The target is the polymer-forming cytoskeletal protein of an Acidobacteriota bacterium.

Target sequence: MDSNSRAEAPSRLPAGLVVTGEITSDHDLTIDGTFDGQITVPEQHVSISASAKVNAKIIARAVTIAGKVEGSVAAAERVTLASSATVRAHIQTPSIALIEGAQFTGTVDPSRNEAAVHVAKYRQKQA

Starting nanobody, numbered sequentially along the chain: QVQLQESGGGLVQPGGSLRLSCAASGTTVSGKSLGWYRQAPGKERELVASIYSLGSTDYAESVEGRFTISRDNVKNTLYLQMNSLKPEDTAMYYCRDSWGDSWGQGTQVTVSS

The two are predicted to dock like this:
């Protein structure tokens, strides 16, 4: 059962936009702008573009970071830091890729994963 | 001009408590994400606690249940309440305003018997 079969294009927060708040979505998410708050998309991929600045608690299936991120990132499957990334965060993920050039300060914890807990709770509510 | 001044550090016995303060000027603590970081001797600076713009909080696993981040919008001050302190909590503690890309100068916390 593919819960995101209608998500052929991701939802996008465009460059120049500054948003404070909470995002939930059943679509993949691309952030080009500035966001502060919380992103909770446990079955989705979050892409943070090179132009983006995100100060947030991020809970996702997977996260790809090319911009600036501070806070925490929990990804059920993987986190990828692209060469342009600057990240100051606690990261919880079973798999992390740091591309040469990425700047990372923080911790990586593969044994505790808040994203996996959120996925279980989300599916419980859907049932 | 944004300035962040930490205070409240000191020497404390294991099991003790401290409350750190970060007084802000040139900016407000309300309505944005702020954090406490620490740097232990020989280690990288690590995120300890975050308070996000809408008031939710997040903690490093090593301090969860023992530390509480909060803010007082009237005093324009960010706090870190640290309970049940352990020797591994010994570090320089910094508050961080990522919007302004600002750090305080830090306050030393030393937990030793």
């Amino acid at each position: 059962m593919d819960s995101n079969s209608r998500a052929e294009a991701p939802s996008r927060l465009p460059a120049g936009l500054v948003v404070t708040g909470e995002i939930t979505s059943d679509h993949d998410l691309t952030i080009d702008g500035t966001f502060d708050g919380q992103i909770t998309v446990p079955e989705q991929h979050v892409s943070i573009s090179a132009s983006a600045k995100v100060n947030a608690k991020i809970i996702a299936r997977a996260v790809t970071i090319a911009g600036k991120v501070e806070g925490s990132v929990a990804a059920a499957e993987r986190v990828t830091l692209a060469s342009s990334a600057t990240v100051r965060a606690h990261i919880q993920t079973p798999s992390i890729a740091l591309i040469e050039g990425a700047q990372f300060t923080g911790t990586v914890d593969p044994s505790r994963n808040e994203a996996a807990v959120h996925v279980a709770k989300y599916r419980q509510k859907q049932a | 001009q944004v300035q962040l001044q930490e205070s409240g550090g000191g020497l404390v016995q294991p099991g003790g408590s401290l409350r750190l303060s970060c007084a802000a000027s040139g900016t407000t603590v309300s309505g944005k994400s702020l954090g406490w970081y620490r740097q232990a001797p020989g280690k990288e600076r690590e995120l300890v606690a975050s308070i996000y713009s809408l008031g939710s909080t997040d903690y490093a696993e090593s301090v969860e249940g023992r530390f509480t981040i909060s803010r007082d919008n009237v005093k324009n001050t960010l706090y870190l309440q640290m309970n049940s302190l352990k020797p591994e909590d010994t570090a320089m503690y910094y508050c961080r305003d990522s919007w302004g890309d600002s750090w305080g100068q830090g306050t030393q916390v030393t937990v030793s018997s």

All structures and binding effects described here were predicted by computer, and none was measured.

The first trial combined K32S in the binder's CDR1 with L54D in CDR2, and predicted affinity fell below that of the starting design. K32 had only grazed the target's D36, while L54 had rested against its G21. The variant could not be placed on the target with confidence. A glycine leaves a flat patch that probably suits leucine better than a charged aspartate, but neither mutation was tested alone.

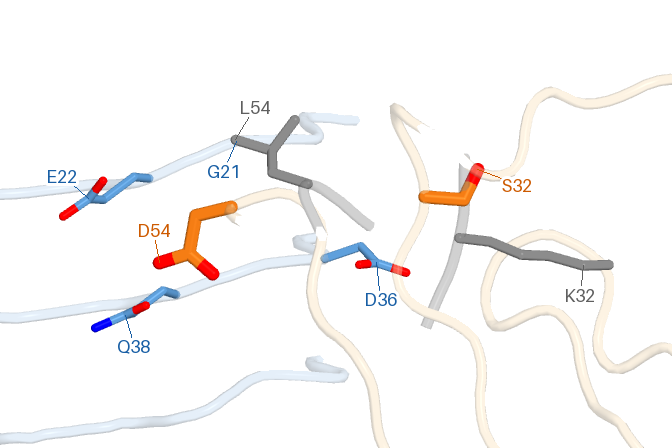
L54D and K32S near the target's G21, E22, D36 and Q38, with old side chains in gray, new ones in orange and target residues in blue. Throughout, dashed lines are the polar contacts of just the one model drawn; the text follows the consensus of the predictions, so the two can differ.

Given D58Y in CDR2, modelled binding dropped. The aspartate had lain against the target's K57 and hydrogen bonded to S72, though it was also near the like-charged E114. Tyrosine leaned on S72 and H90 instead. The ring apparently did not make up for losing a small, negative hydrogen-bonding group beside a lysine.

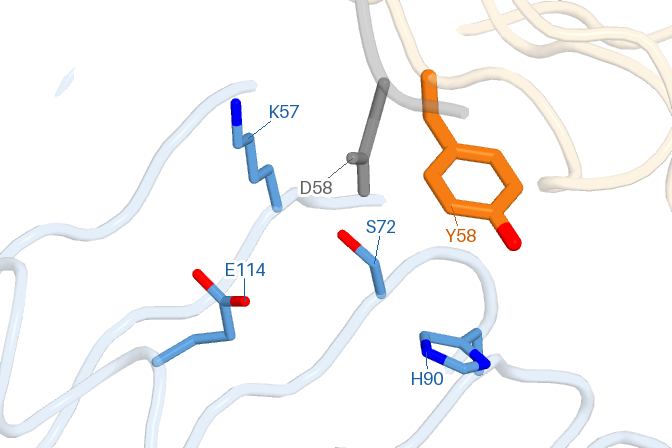
D58Y with the target's K57, S72, H90 and E114.

Introducing Y52F and Y59F, both in CDR2, increased predicted affinity, and this became the working design. Without its hydroxyl, the binder's residue 52 gave up a hydrogen bond to the target's S72, but it stayed on A56 and K57 and added G71. Residue 59, which had made no lasting contact, now bonded through its backbone to the target's H90, and the binder's D58 switched its hydrogen bond from S72 to H90. The gain may reflect this resettling, and it belonged to the pair of mutations.

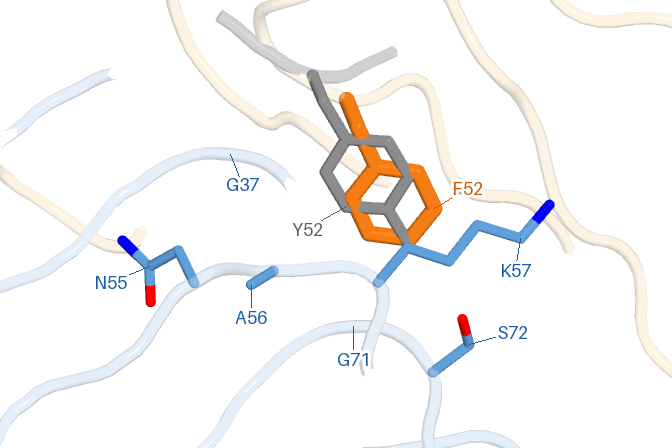
Y52F with the target's A56, K57, G71 and S72.

Upon D58Q, the complex was predicted to form less readily. The longer, neutral glutamine reached the backbone of the target's S72 but lost the hydrogen bond to H90. Farther off, the binder's S33 lost its bond to the target's N55. Removing the charge near the target's E114 brought no net benefit, suggesting that aspartate's fit mattered more than that repulsion.

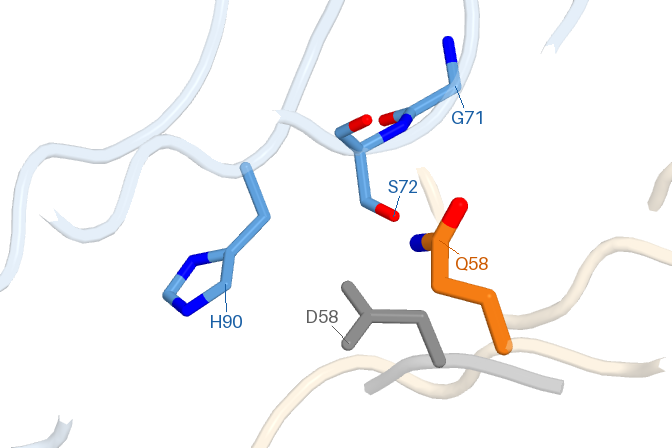
D58Q with the target's G71, S72 and H90.

With S50I and F52L in CDR2, predicted binding weakened sharply. S50 had just brushed the target's G71, while F52 had covered A56, K57 and G71. No reliable binding geometry emerged. A branched isoleucine may have crowded the site, or leucine may have been a poor stand-in for a flat ring.

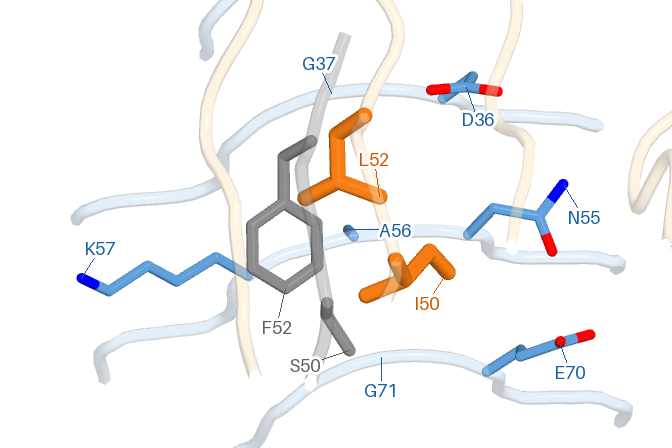
F52L and S50I with the target's A56, K57 and G71.

After S56N in CDR2, the binder showed a predicted gain in affinity over the working design, and the mutation was kept. Serine had hydrogen bonded to the target's Q38. Asparagine, longer and able both to donate and to accept, held that bond and also reached the backbone of G37. The binder's F52 spread onto the target's G37 and N55, and its S53 met T20. Although D58 let go of the target's H90, the loop seemed to sit more snugly.

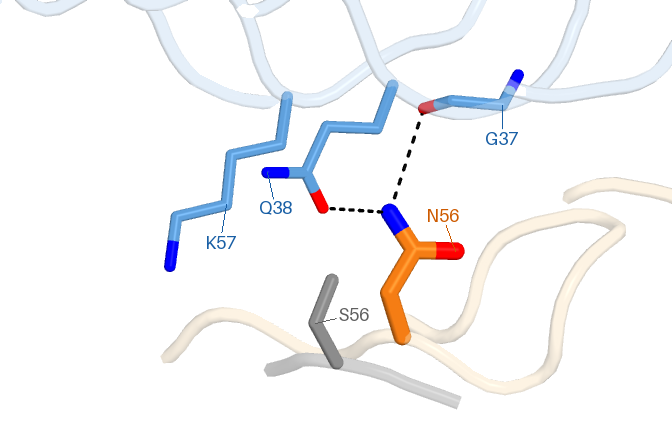
S56N with the target's G37, Q38 and K57.

Given S98A in CDR3, computed binding dropped steeply. Serine had bonded to the target's E70 through its hydroxyl and to K53 through its backbone. Alanine made neither bond and simply touched N55. The binder's S33 also lost its backbone bond to the target's D36 and its hold on N55, so one hydroxyl appeared to help position both CDR3 and CDR1.

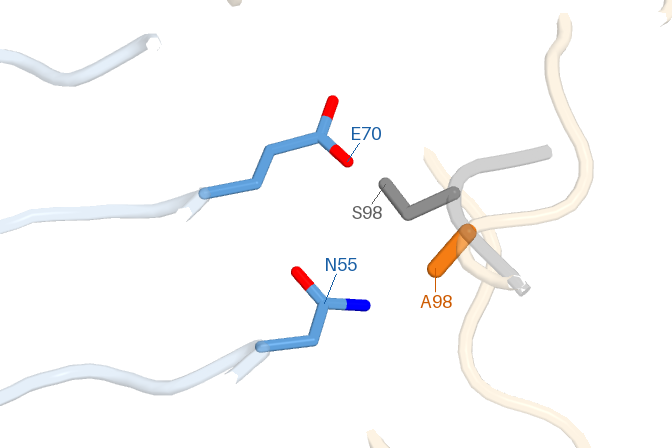
S98A with the target's N55 and E70.

Introducing S33N in CDR1 together with S98Q greatly decreased predicted affinity. The binder's S33 had hydrogen bonded to the target's D36 and the backbone of N55, while S98 had engaged K53 and E70. The variant had no dependable placement. Both replacements can form hydrogen bonds, but their amides may have needed more room than the serines left.

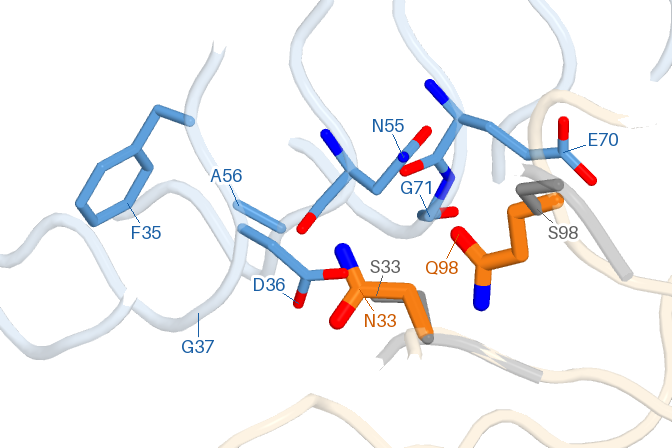
S98Q and S33N laid onto the earlier design's pose, with the target's D36, N55 and E70.

Upon F52Y, the modelled complex formed about as readily as before, and the working design kept its phenylalanine. Tyrosine covered the same target residues, G37, N55, A56, K57 and G71, and added a hydrogen bond to the backbone of S72. That bond may only have repaid the cost of taking a hydroxyl out of water. The ring seemed to be what counted.

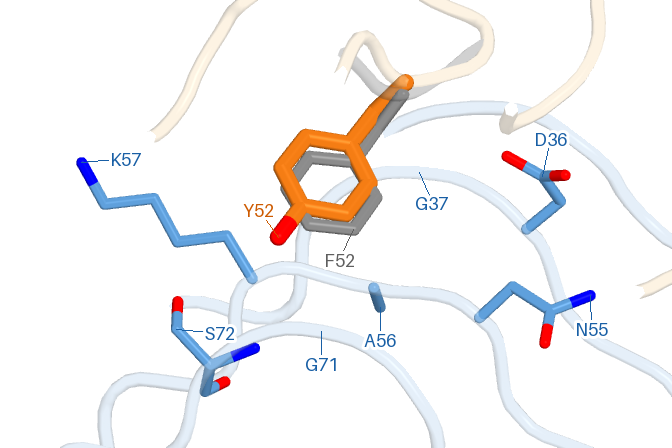
F52Y with the target's G37, N55, A56, K57, G71 and S72.

With F52Y and N56S together, predicted binding weakened. The binder's S56 still bonded to the target's Q38 but no longer to G37. Y52 bonded to the target's S72 yet withdrew from G37 and N55, and the binder's S53 left T20. Since F52Y alone had been neutral, the loss pointed to N56S and supported the idea that asparagine helped seat CDR2.

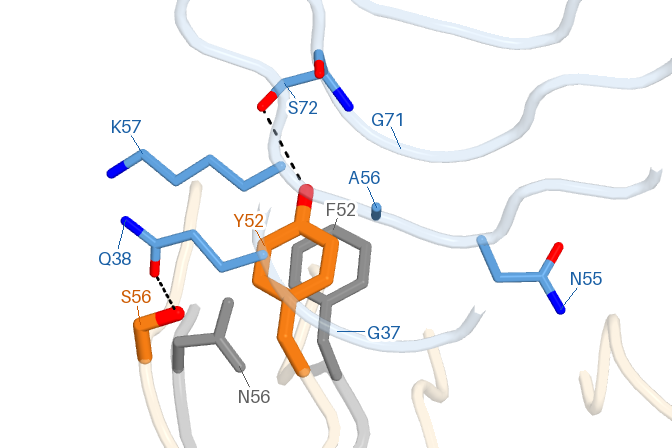
F52Y and N56S with the target's G37, Q38, N55 and S72.

After D58Y and the CDR3 mutation R96S, the binder showed a large loss in predicted affinity. In the working design, D58 formed a salt bridge with the target's K57, and R96 formed one with E70. Neither new side chain could supply the charge, and the model found no convincing arrangement. D58Y had already been unfavorable alone, so the share owed to R96S was unclear.

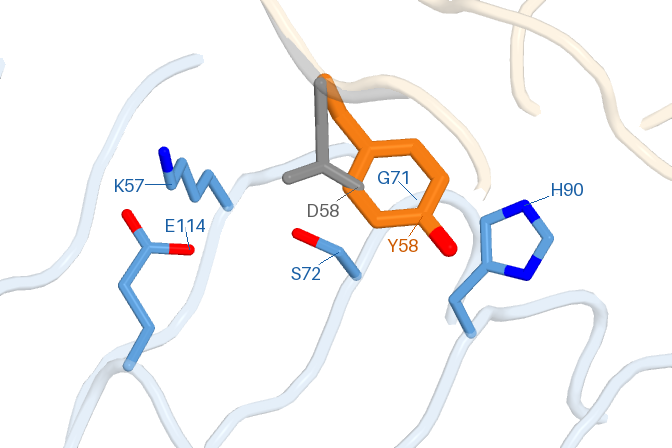
D58Y laid onto the earlier design's pose, with the target's K57, S72, H90 and E114.

Given F52A, expected binding dropped a long way. The binder's phenylalanine had spanned the target's G37, N55, A56, K57 and G71, and without it the complex could not be modelled with confidence. Glycines and an alanine offer a shallow surface that a broad ring can cover, and a lone methyl group probably left it bare.

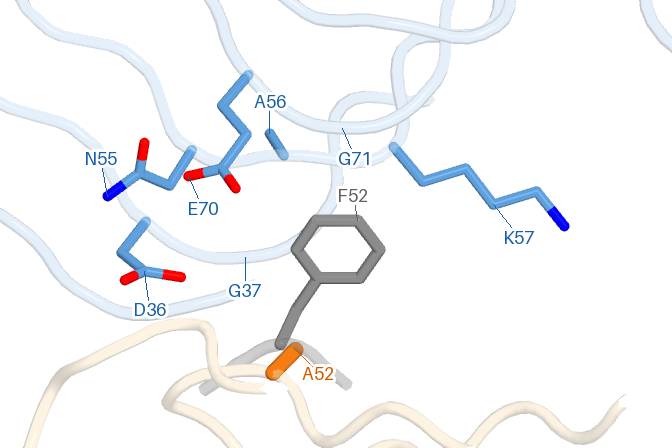
F52A with the target's G37, N55, A56, K57 and G71.

Introducing G100S in CDR3 increased predicted affinity, and it joined the working design. Neither glycine nor serine stayed in touch with the target. Elsewhere, the binder's D58 exchanged its salt bridge with the target's K57 for a hydrogen bond to H90. The contacts did not explain the gain, though a less flexible residue might have steadied the loop carrying the binder's S98 and W99.

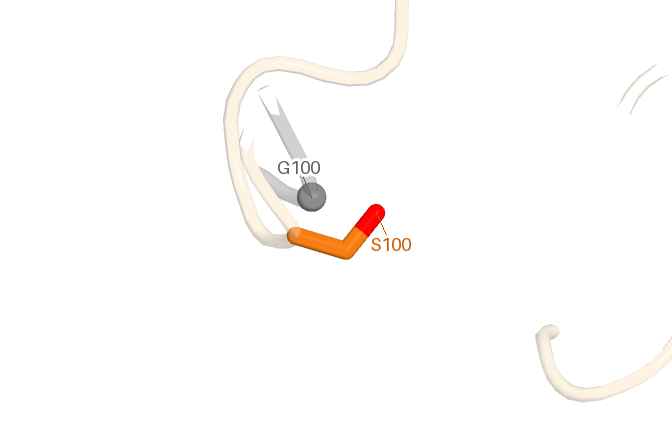
G100S, with no target residue close enough to be drawn.

Upon F52M, the complex was predicted to form far less readily. Of the target residues under the ring, methionine kept only K57. The binder's framework residue L47 also came away from the target's H90, and D58 from S72. Being hydrophobic was apparently not enough, as a thin, flexible chain could not reproduce an aromatic face.

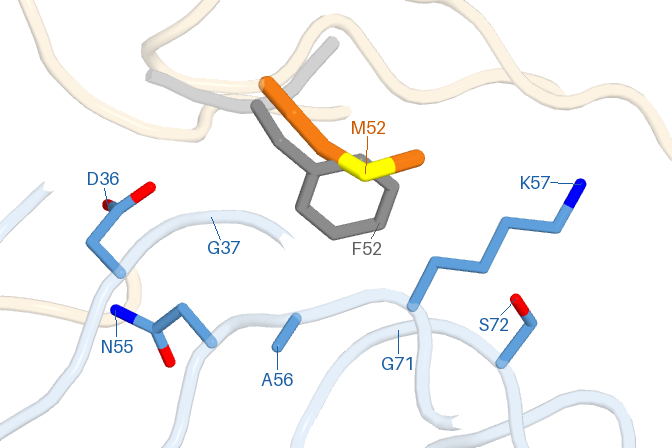
F52M with the target's G37, N55, A56, K57 and G71.

With S33N alone, modelled binding weakened greatly. The binder's serine had sat against the target's N55, bonding to its backbone and to D36, and the asparagine variant gave no trustworthy complex. This mutation was therefore damaging even without S98Q. A short hydroxyl probably met distances here that an amide could not.

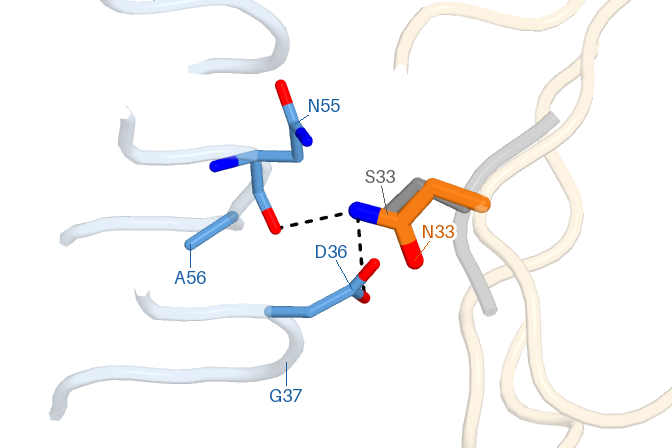
S33N with the target's D36, G37, N55 and A56.

After N56Y and R96W, the binder's predicted affinity was far below that of the working design. N56 had been hydrogen bonding to the target's Q38, and R96 had paired with E70. The variant's position on the target was left uncertain. Bulky aromatics seemed ill suited to these polar partners, but either mutation could have been responsible.

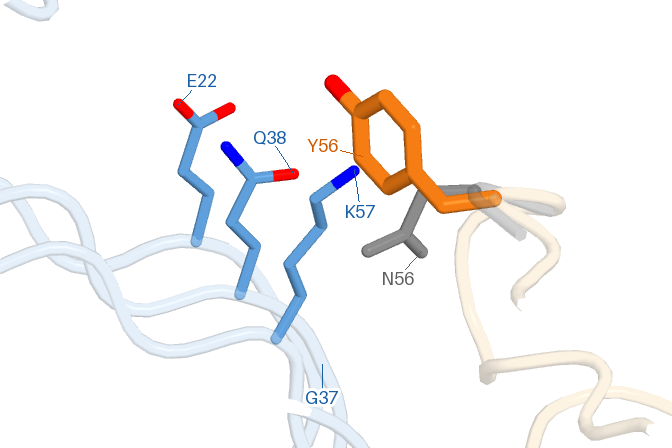
N56Y with the target's E22, G37, Q38 and K57.

Given F52Y and D58N, computed binding dropped sharply. The binder's Y52 remained on the target's G37, N55 and A56 but lost K57 and G71, while N58 only skimmed S72 and made no bond to H90. F52Y had been neutral in an earlier background, which cast suspicion on D58N without isolating it. Asparagine is nearly the same shape as aspartate, so the charge may have mattered.

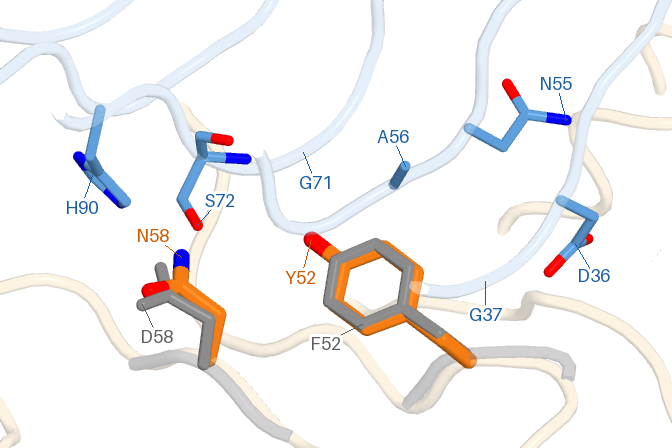
F52Y and D58N with the target's G37, N55, G71, S72 and H90.

Introducing R96N decreased predicted affinity by a wide margin. Arginine had formed a salt bridge with the target's E70 despite the like-charged R88 nearby. The short, neutral asparagine lost E70 and made only glancing contact with R88. The binder's S33, L47 and F52 each lost a contact too, suggesting that the salt bridge helped hold the wider interface in register.

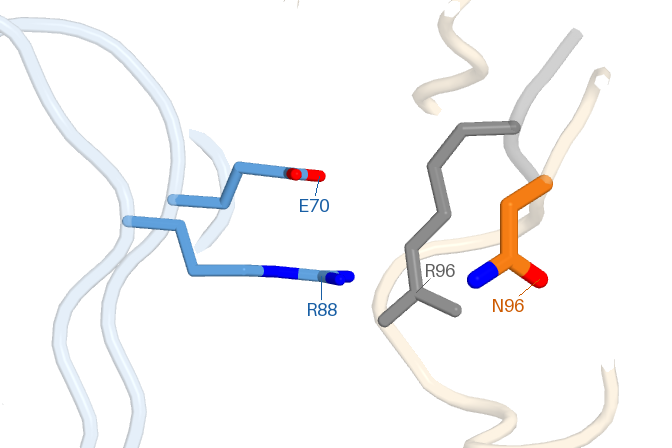
R96N with the target's E70 and R88.

Upon S33R, the predicted complex formed less readily. Arginine kept the backbone bond to the target's D36 and reached across to form a salt bridge with E70, but it gave up serine's other hydrogen bonds to D36 and N55. The binder's Y37 also left the target's R88, and D58 left S72 and H90. The new charge pair may explain why arginine fared less badly than asparagine, but it did not replace the serine's close fit.

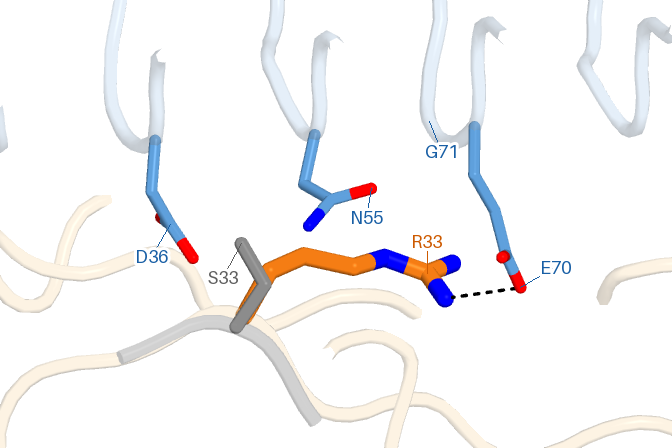
S33R with the target's D36, N55, E70 and G71.

The best design overall carried Y52F, S56N, Y59F and G100S. It had a confidently modelled interface and was predicted to bind far better than the starting nanobody.

Final sequence: QVQLQESGGGLVQPGGSLRLSCAASGTTVSGKSLGWYRQAPGKERELVASIFSLGNTDFAESVEGRFTISRDNVKNTLYLQMNSLKPEDTAMYYCRDSWSDSWGQGTQVTVSS

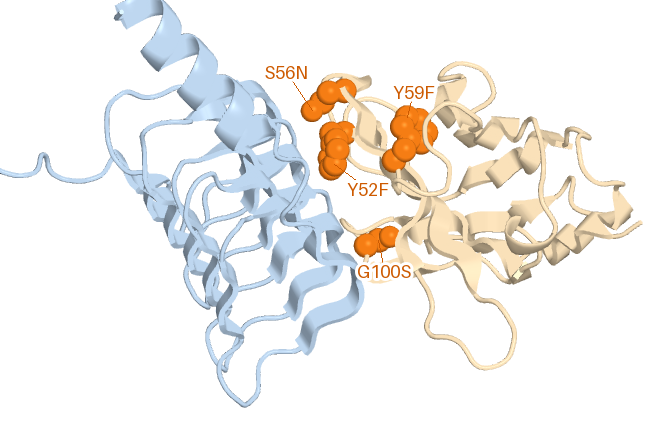
The whole final complex, with the target in pale blue, the binder in pale orange and the side chains that differ from the start as orange spheres.

For this target, the predictions favor an aromatic ring surrounded by closely fitted polar residues. Binder position 52 needs phenylalanine or tyrosine to cover the target's G37, N55, A56, K57 and G71. Serine is preferred at 33, facing the target's D36 and N55, and at 98, facing K53 and E70. Position 96 favors arginine to pair with the target's E70, 56 favors asparagine beside Q38, and 58 favors aspartate near K57, S72 and H90. Serine at 100 is preferred to glycine without any direct contact, while F59 was never tested on its own.

The binder's Y37, L47, S53, L54 and W99 also carry the modelled interface, with W99 lying on the target's V18, T20 and D36, but none was varied alone. The predictions argue against losing the ring at 52, enlarging the serine at 33, removing the hydroxyl at 98, or neutralizing 58 or 96, even to relieve a nearby like charge. A new hydrogen bond or salt bridge is not expected to help if it costs the contacts already in place.